Client: Which surface of the target, the arsenate resistance operon repressor from Bacillota, does this nanobody cover?

Target: MKMNTIEIYDSKLTDVRAGCGGNSEVMRIATIIKALVAEGKNIHRYGLIENPEMFTVNKIVDEALKNESALAFPITVVDGEIKRNGTYPSNLELATWLGMTQEELVVLLMKAKMSSRSFCGGDCC

Starting nanobody: QLQLVESGGGLVQAGGSMRLSCAASRNIWPYEVGWHRQAPGKQRELVAKILVLRIDYADSVKGRFTISRDNTKNTVYLQMNSLKVEDTAVYYCAAIDIDTGDQYWGQGTQVTVSS

Computed backbone of the complex, before any changes:
């Protein structure tokens, strides 16, 4: 059976300067999720601060927070199973779970890099 | 850097009630705050915790204990009702920063339940 739904449960969605100079892992995840959603992939990211009810209604996430407390963040759920917690998945892991080839991932990442560069030759880079 | 100070412990008869307070040195909204207890010769165990809108209790205290938060006073409370001798322990307040995973502990307060 093909797995095709990814949910990332995070402590919060907003971070300081996520587009320039912010936490590199948060920036990477936000960038690739935006690109994957633009390609029609079924991937969602929730923040406890922004979407508190989502962390109670999803029973497997609710249980992980009960058992591991806030140390469980971030939690990655693929088709109802926790596949990563405590760290974000890699870009390759995300692509694999979504049924993408490595070539499709490379094209996706190139598109995402191109769209984020509009002022990169200036102050941010 | 977050400091936690427990108060409210003491001696109480079985069946009685007691409220513990955990005063924090700064705003506690972004933290998971909880009460743990350690009886003599036993491992420390979680009693109750609160994170944003989530509240979790140990099965042994469910229905008897209530955790609550007052963000204006930077304080978390544990209301303990229908106390049993088995509830005798040192009670610790603990917090986890949801962004960093850093953990902070208070010094503990003794609760003694006599029969």

Consultant: It covers a helical patch including the target's Asp62, Leu65, Lys66, Ala70 and Leu71, plus loops carrying Ser11, Lys12, Leu48 and Ser69. Every structure and outcome here is computed, with no experimental check. Numbering runs sequentially along each chain, without an antibody scheme. Each variant is made from and compared with the template, the best design so far.

Client: The binder's Asp56, in CDR2, rests against the target's Lys66. Could D56Y boost predicted binding?

Consultant: No, it is predicted to reduce binding. The variant has no reliable pose, but removing a negative charge beside a lysine may be the cost.

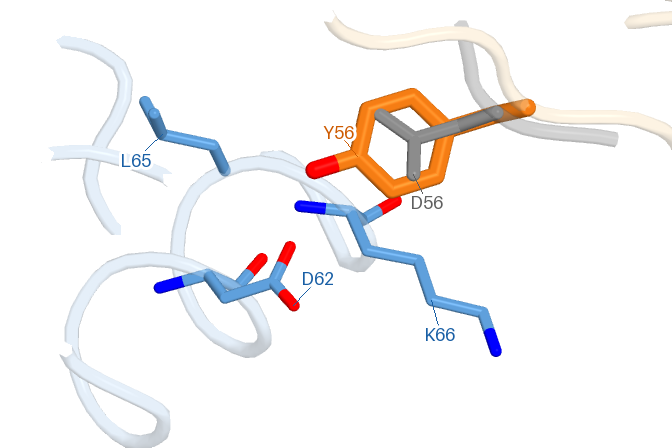
D56Y, with the old side chain gray, the new one orange, and target residues Asp62, Leu65 and Lys66 blue. Throughout, dashed lines are the polar contacts of just the one model drawn; the text counts only contacts that most of the models share.

Client: Arg54 in CDR2 forms a salt bridge with the target's Asp62, hydrogen-bonds to its Phe55 and Asp62 backbone, and touches Leu65. Ile98 in CDR3 contacts the target's Ser11, Ile49 and Ala70. Is R54H/I98L likely to strengthen binding?

Consultant: No, it is expected to weaken it greatly, and the pose is uncertain. Histidine lacks arginine's reach and dependable charge, though this pair cannot assign blame to either change.

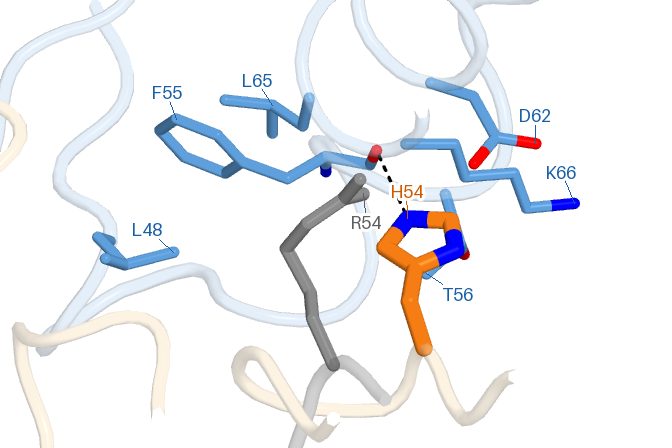
R54H beside target residues Phe55, Asp62, Leu65 and Lys66.

Client: Gly101 in CDR3 only grazes the target's Leu71. Is G101H predicted to bind less or more tightly than the template?

Consultant: More tightly, by prediction, so it becomes the template. His101 lies against the target's Leu71 and Gly86 and hydrogen-bonds to the Phe73 backbone, apparently using space glycine leaves empty. Nearby, the binder's Glu32 gains a hydrogen bond to the target's Ala70 backbone, while its Ile98 loses touch with that alanine.

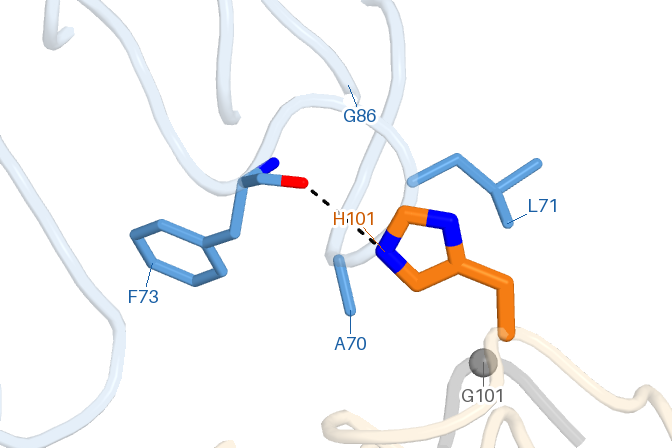
G101H among target residues Ala70, Leu71, Phe73 and Gly86.

Client: The binder's Arg54 still pairs with the target's Asp62 and touches Leu65. What's the likely effect of R54S?

Consultant: A large predicted loss in binding, with no dependable pose. Serine is short and neutral, so it presumably gives up both the salt bridge and the packing.

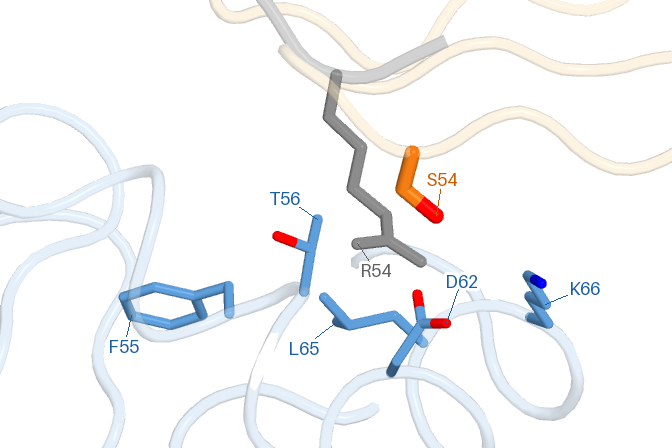
R54S near target residues Phe55, Asp62 and Leu65.

Client: The binder's Ile98 now leans on the target's Ser11. Is I98E expected to increase affinity?

Consultant: No, a large decrease is expected. The binder cannot be placed with confidence, so the reason is tentative: a carboxylate may pay too much to shed water here, even with the target's Lys12 nearby.

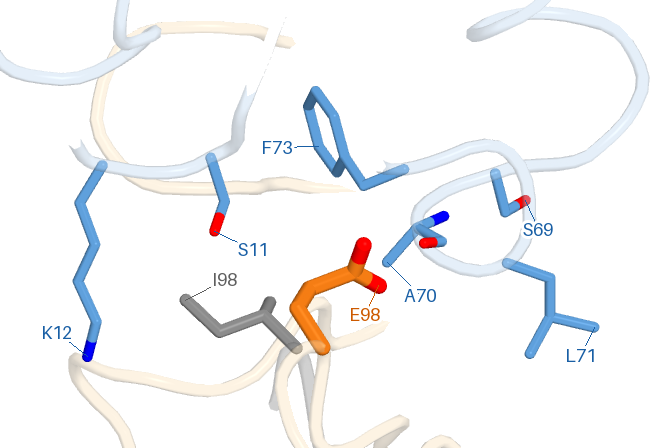
I98E laid onto the template's pose, near target residues Ser11, Lys12 and Ala70.

Client: The binder's His101 meets the target's Leu71, Gly86 and Phe73 backbone. Could H101W boost predicted binding?

Consultant: No, modelled binding falls sharply, and no trustworthy pose emerges. Tryptophan may be too bulky to reproduce histidine's fit and hydrogen bonding.

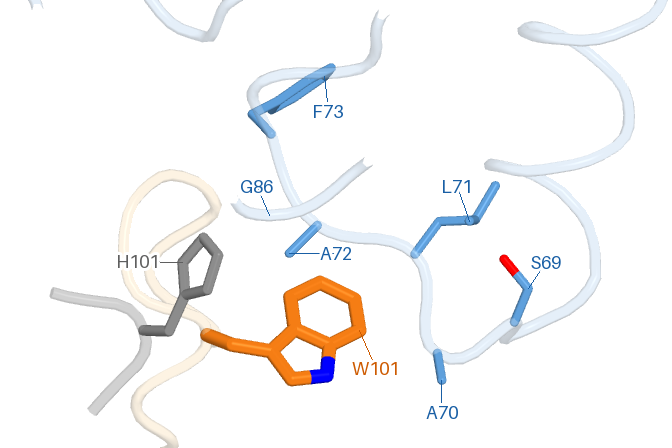
H101W with target residues Ala70, Leu71, Phe73 and Gly86.

Client: In CDR2, Leu51 touches the target's Leu48 and Phe73, while Leu53 has no lasting partner. Is L51I/L53E likely to strengthen binding?

Consultant: Yes, that is the prediction, and both changes join the template. Ile51 keeps the same partners, Glu53 stays free, and the binder's His101 adds a hydrogen bond to the target's Ala70 backbone. Glutamate may suit an exposed position better than leucine, but the contacts don't reveal which change helps.

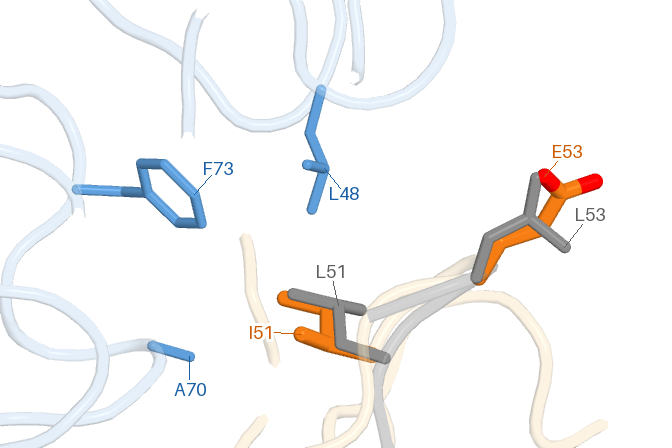
L51I/L53E with target residues Leu48, Ala70 and Phe73.

Client: Lys49 in CDR2 hydrogen-bonds to the target's Ser69 and the backbone of Leu65 and Lys66. Is K49Q predicted to bind less or more tightly than the template?

Consultant: Less tightly, by prediction. Gln49 keeps the bonds to Leu65 and Ser69 but lets go of Lys66, and the binder's Glu32 loses its bond to the target's Ala70. Lysine's charged tip probably suits the backbone carbonyls at this helix end better than a neutral amide does.

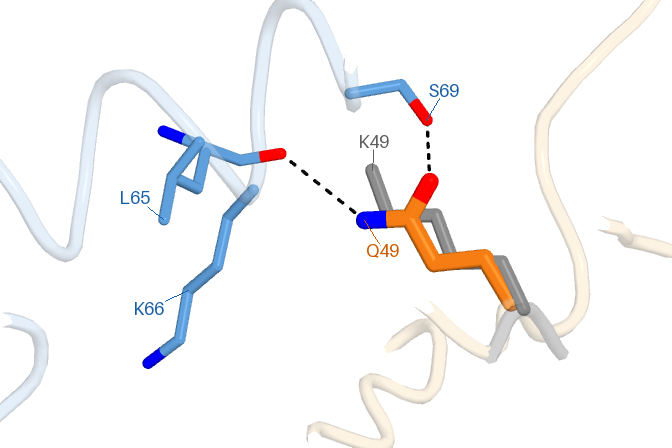
K49Q beside target residues Leu65, Lys66 and Ser69.

Client: Pro30 in CDR1 makes no consistent contact with the target. What's the likely effect of P30F?

Consultant: A predicted gain in binding, and the template takes it on. Phe30 reaches the target's Lys12, Val16 and Arg17. Its ring plausibly adds nonpolar contact with the valine and the hydrocarbon stems of the charged residues, outweighing a lost contact between the binder's Trp29 and the target's Ile49.

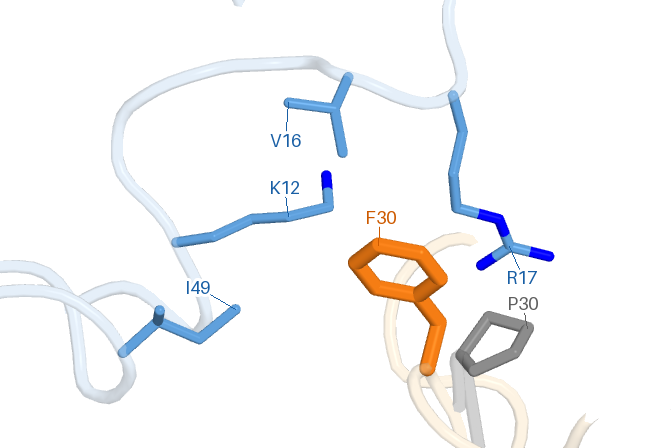
P30F with target residues Lys12, Val16, Arg17 and Ile49.

Client: In CDR3, Ile96 sits against the target's Ala70 and Leu71, and Asp97 forms a salt bridge with its Arg17. Is I96T/D97N expected to increase affinity?

Consultant: No, a large decrease is expected. Thr96 merely brushes Ala70, Asn97 has no stable partner, and the binder's Phe30 slips off Arg17. Lost packing and lost charge pairing could both contribute.

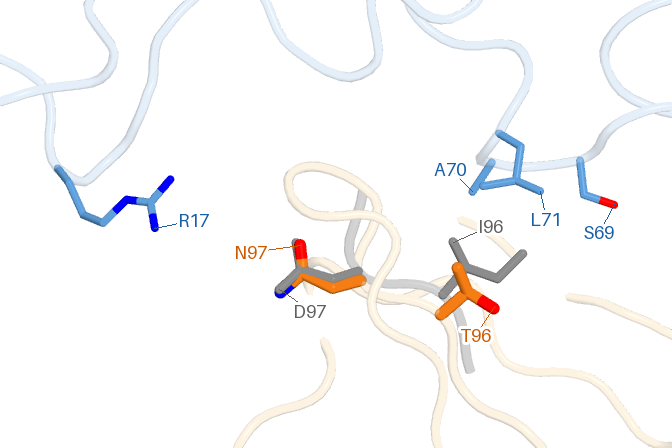
I96T/D97N with target residues Arg17, Ala70 and Leu71.

Client: Could I96M alone boost predicted binding, given that the binder's isoleucine covers the target's Ala70 and Leu71?

Consultant: No, it is expected to reduce binding greatly. Met96 touches the same residues, but the binder's His101 loses its bond to the target's Phe73, and its Ile98 leaves the target's Lys12. Isoleucine's branched shape may brace CDR3 in a way flexible methionine cannot.

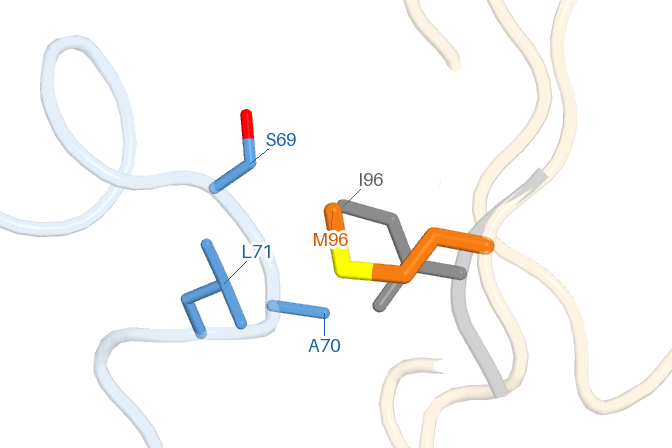
I96M beside target residues Ser69, Ala70 and Leu71.

Client: The binder's Ile98 touches the target's Ser11 and Lys12, and its His101 bonds to the target's Ala70 and Phe73 backbone. Is I98H/H101Y likely to strengthen binding?

Consultant: No, it is predicted to weaken it severely, leaving no reliable pose. Tyrosine may crowd position 101 and histidine may be too polar at 98, but their effects cannot be separated.

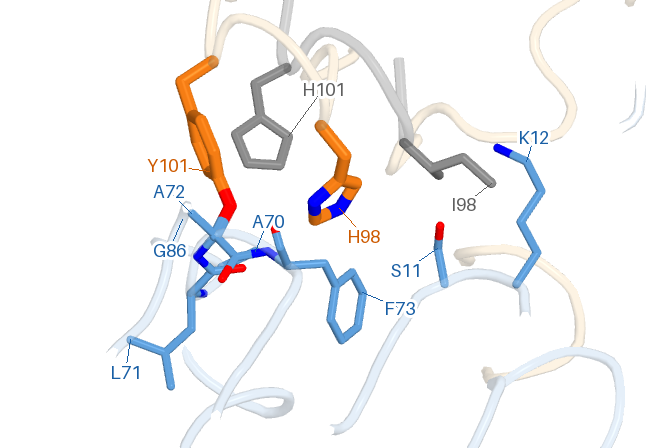
I98H/H101Y with target residues Ser11, Lys12, Ala70, Leu71 and Phe73.

Client: The binder's Asp97 pairs with the target's Arg17, while Gln103 in CDR3 just skims the target's Leu71. Is D97T/Q103H predicted to bind less or more tightly than the template?

Consultant: Far less tightly, by prediction, and its placement is uncertain. Losing the salt bridge is a plausible cause, although Asp97 again changes together with another residue.

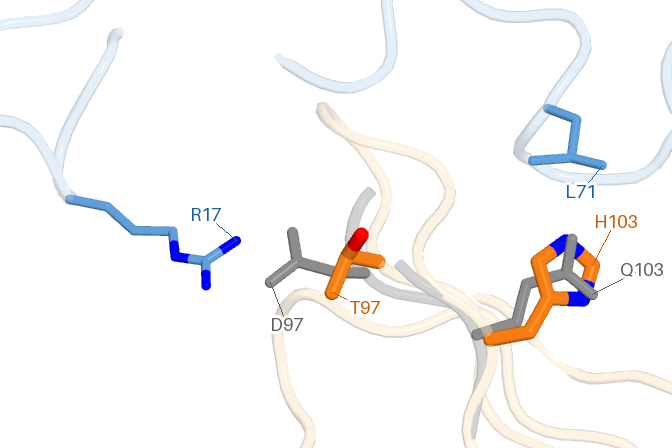
D97T/Q103H laid onto the template's pose, with target residues Arg17 and Leu71.

Client: The binder's Phe30 lies on the target's Lys12, Val16 and Arg17, and its Ile98 on Ser11 and Lys12. What's the likely effect of F30Y/I98L?

Consultant: No real change is predicted, so the template stays. Tyr30 trades Arg17 for the target's Ile49, and Leu98 keeps only Ser11. Preserving an aromatic ring and an aliphatic side chain seems sufficient. This also points toward R54H as the main problem in R54H/I98L, though the template differs.

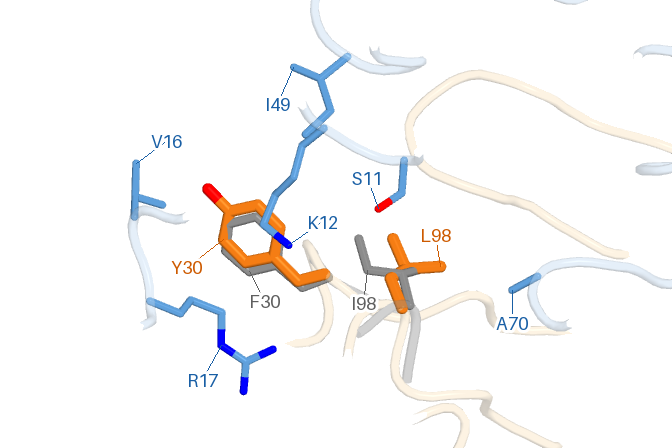
F30Y/I98L with target residues Ser11, Lys12, Val16, Arg17 and Ile49.

Client: Glu32 in CDR1 hydrogen-bonds to the target's Ser69 and Ala70 backbone, and the binder's His101 to the Ala70 and Phe73 backbone. Is E32Q/H101L expected to increase affinity?

Consultant: No, a large decrease is expected, without a dependable pose. Leucine's side chain cannot hydrogen-bond, and glutamine lacks glutamate's charge. Either could matter.

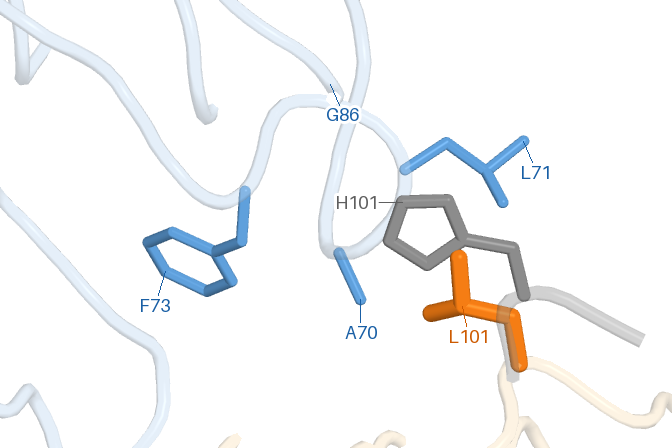
H101L among target residues Ala70, Leu71, Phe73 and Gly86.

Client: Could E32N alone boost predicted binding, where the binder's glutamate holds the target's Ser69 and Ala70?

Consultant: No, computed binding drops steeply. The pose is unresolved, but asparagine, shorter and neutral, probably cannot maintain those hydrogen bonds.

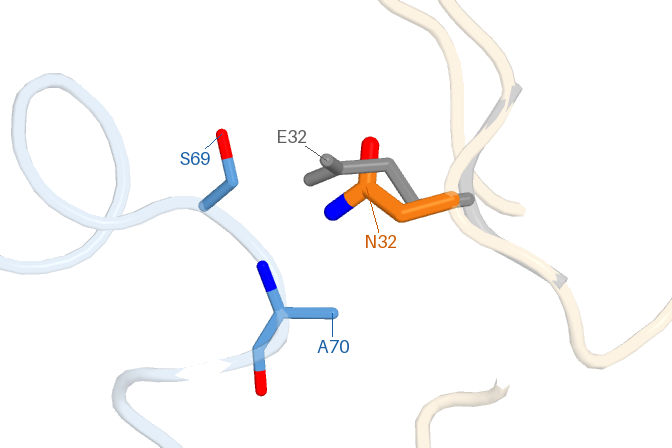
E32N laid onto the template's pose, beside target residues Ser69 and Ala70.

Client: Which design ranks best overall?

Consultant: The one carrying P30F/L51I/L53E/G101H. It is predicted to bind far better than the start, and its interface is modelled with confidence.

Its sequence: QLQLVESGGGLVQAGGSMRLSCAASRNIWFYEVGWHRQAPGKQRELVAKIIVERIDYADSVKGRFTISRDNTKNTVYLQMNSLKVEDTAVYYCAAIDIDTHDQYWGQGTQVTVSS

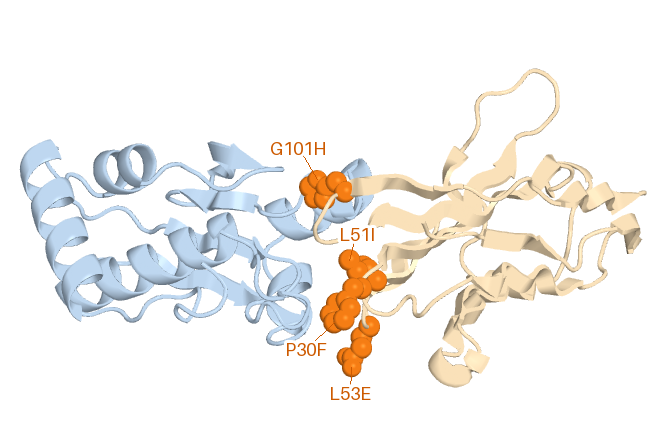
The whole final complex, with the target pale blue, the binder pale orange, and the P30F/L51I/L53E/G101H side chains as orange spheres.

Client: So what does this target want from a binder?

Consultant: Along the target's helical patch, the predictions favor long, charged binder side chains: Arg54 for Asp62, and Lys49 and Glu32 for Ser69 and the nearby backbone. Around the target's Ala70 and Leu71, they favor branched Ile96 and a histidine at 101, which combines packing with hydrogen bonding.

Facing the target's Lys12 and Arg17, they favor an aromatic ring at binder position 30, an aliphatic residue at 98, and probably an acid at 97. The binder's Asp99 also forms salt bridges there, though no variant tests it. Its Ile51 and Val52 cover the target's Leu48, with Ile51 and Glu53 supported only as a pair.

The predictions disfavor shorter, neutral replacements at binder positions 32, 49 and 54, tyrosine at 56, glutamate at 98, and an oversized ring at 101. At 96, even methionine is disfavored, so shape appears to matter alongside hydrophobicity.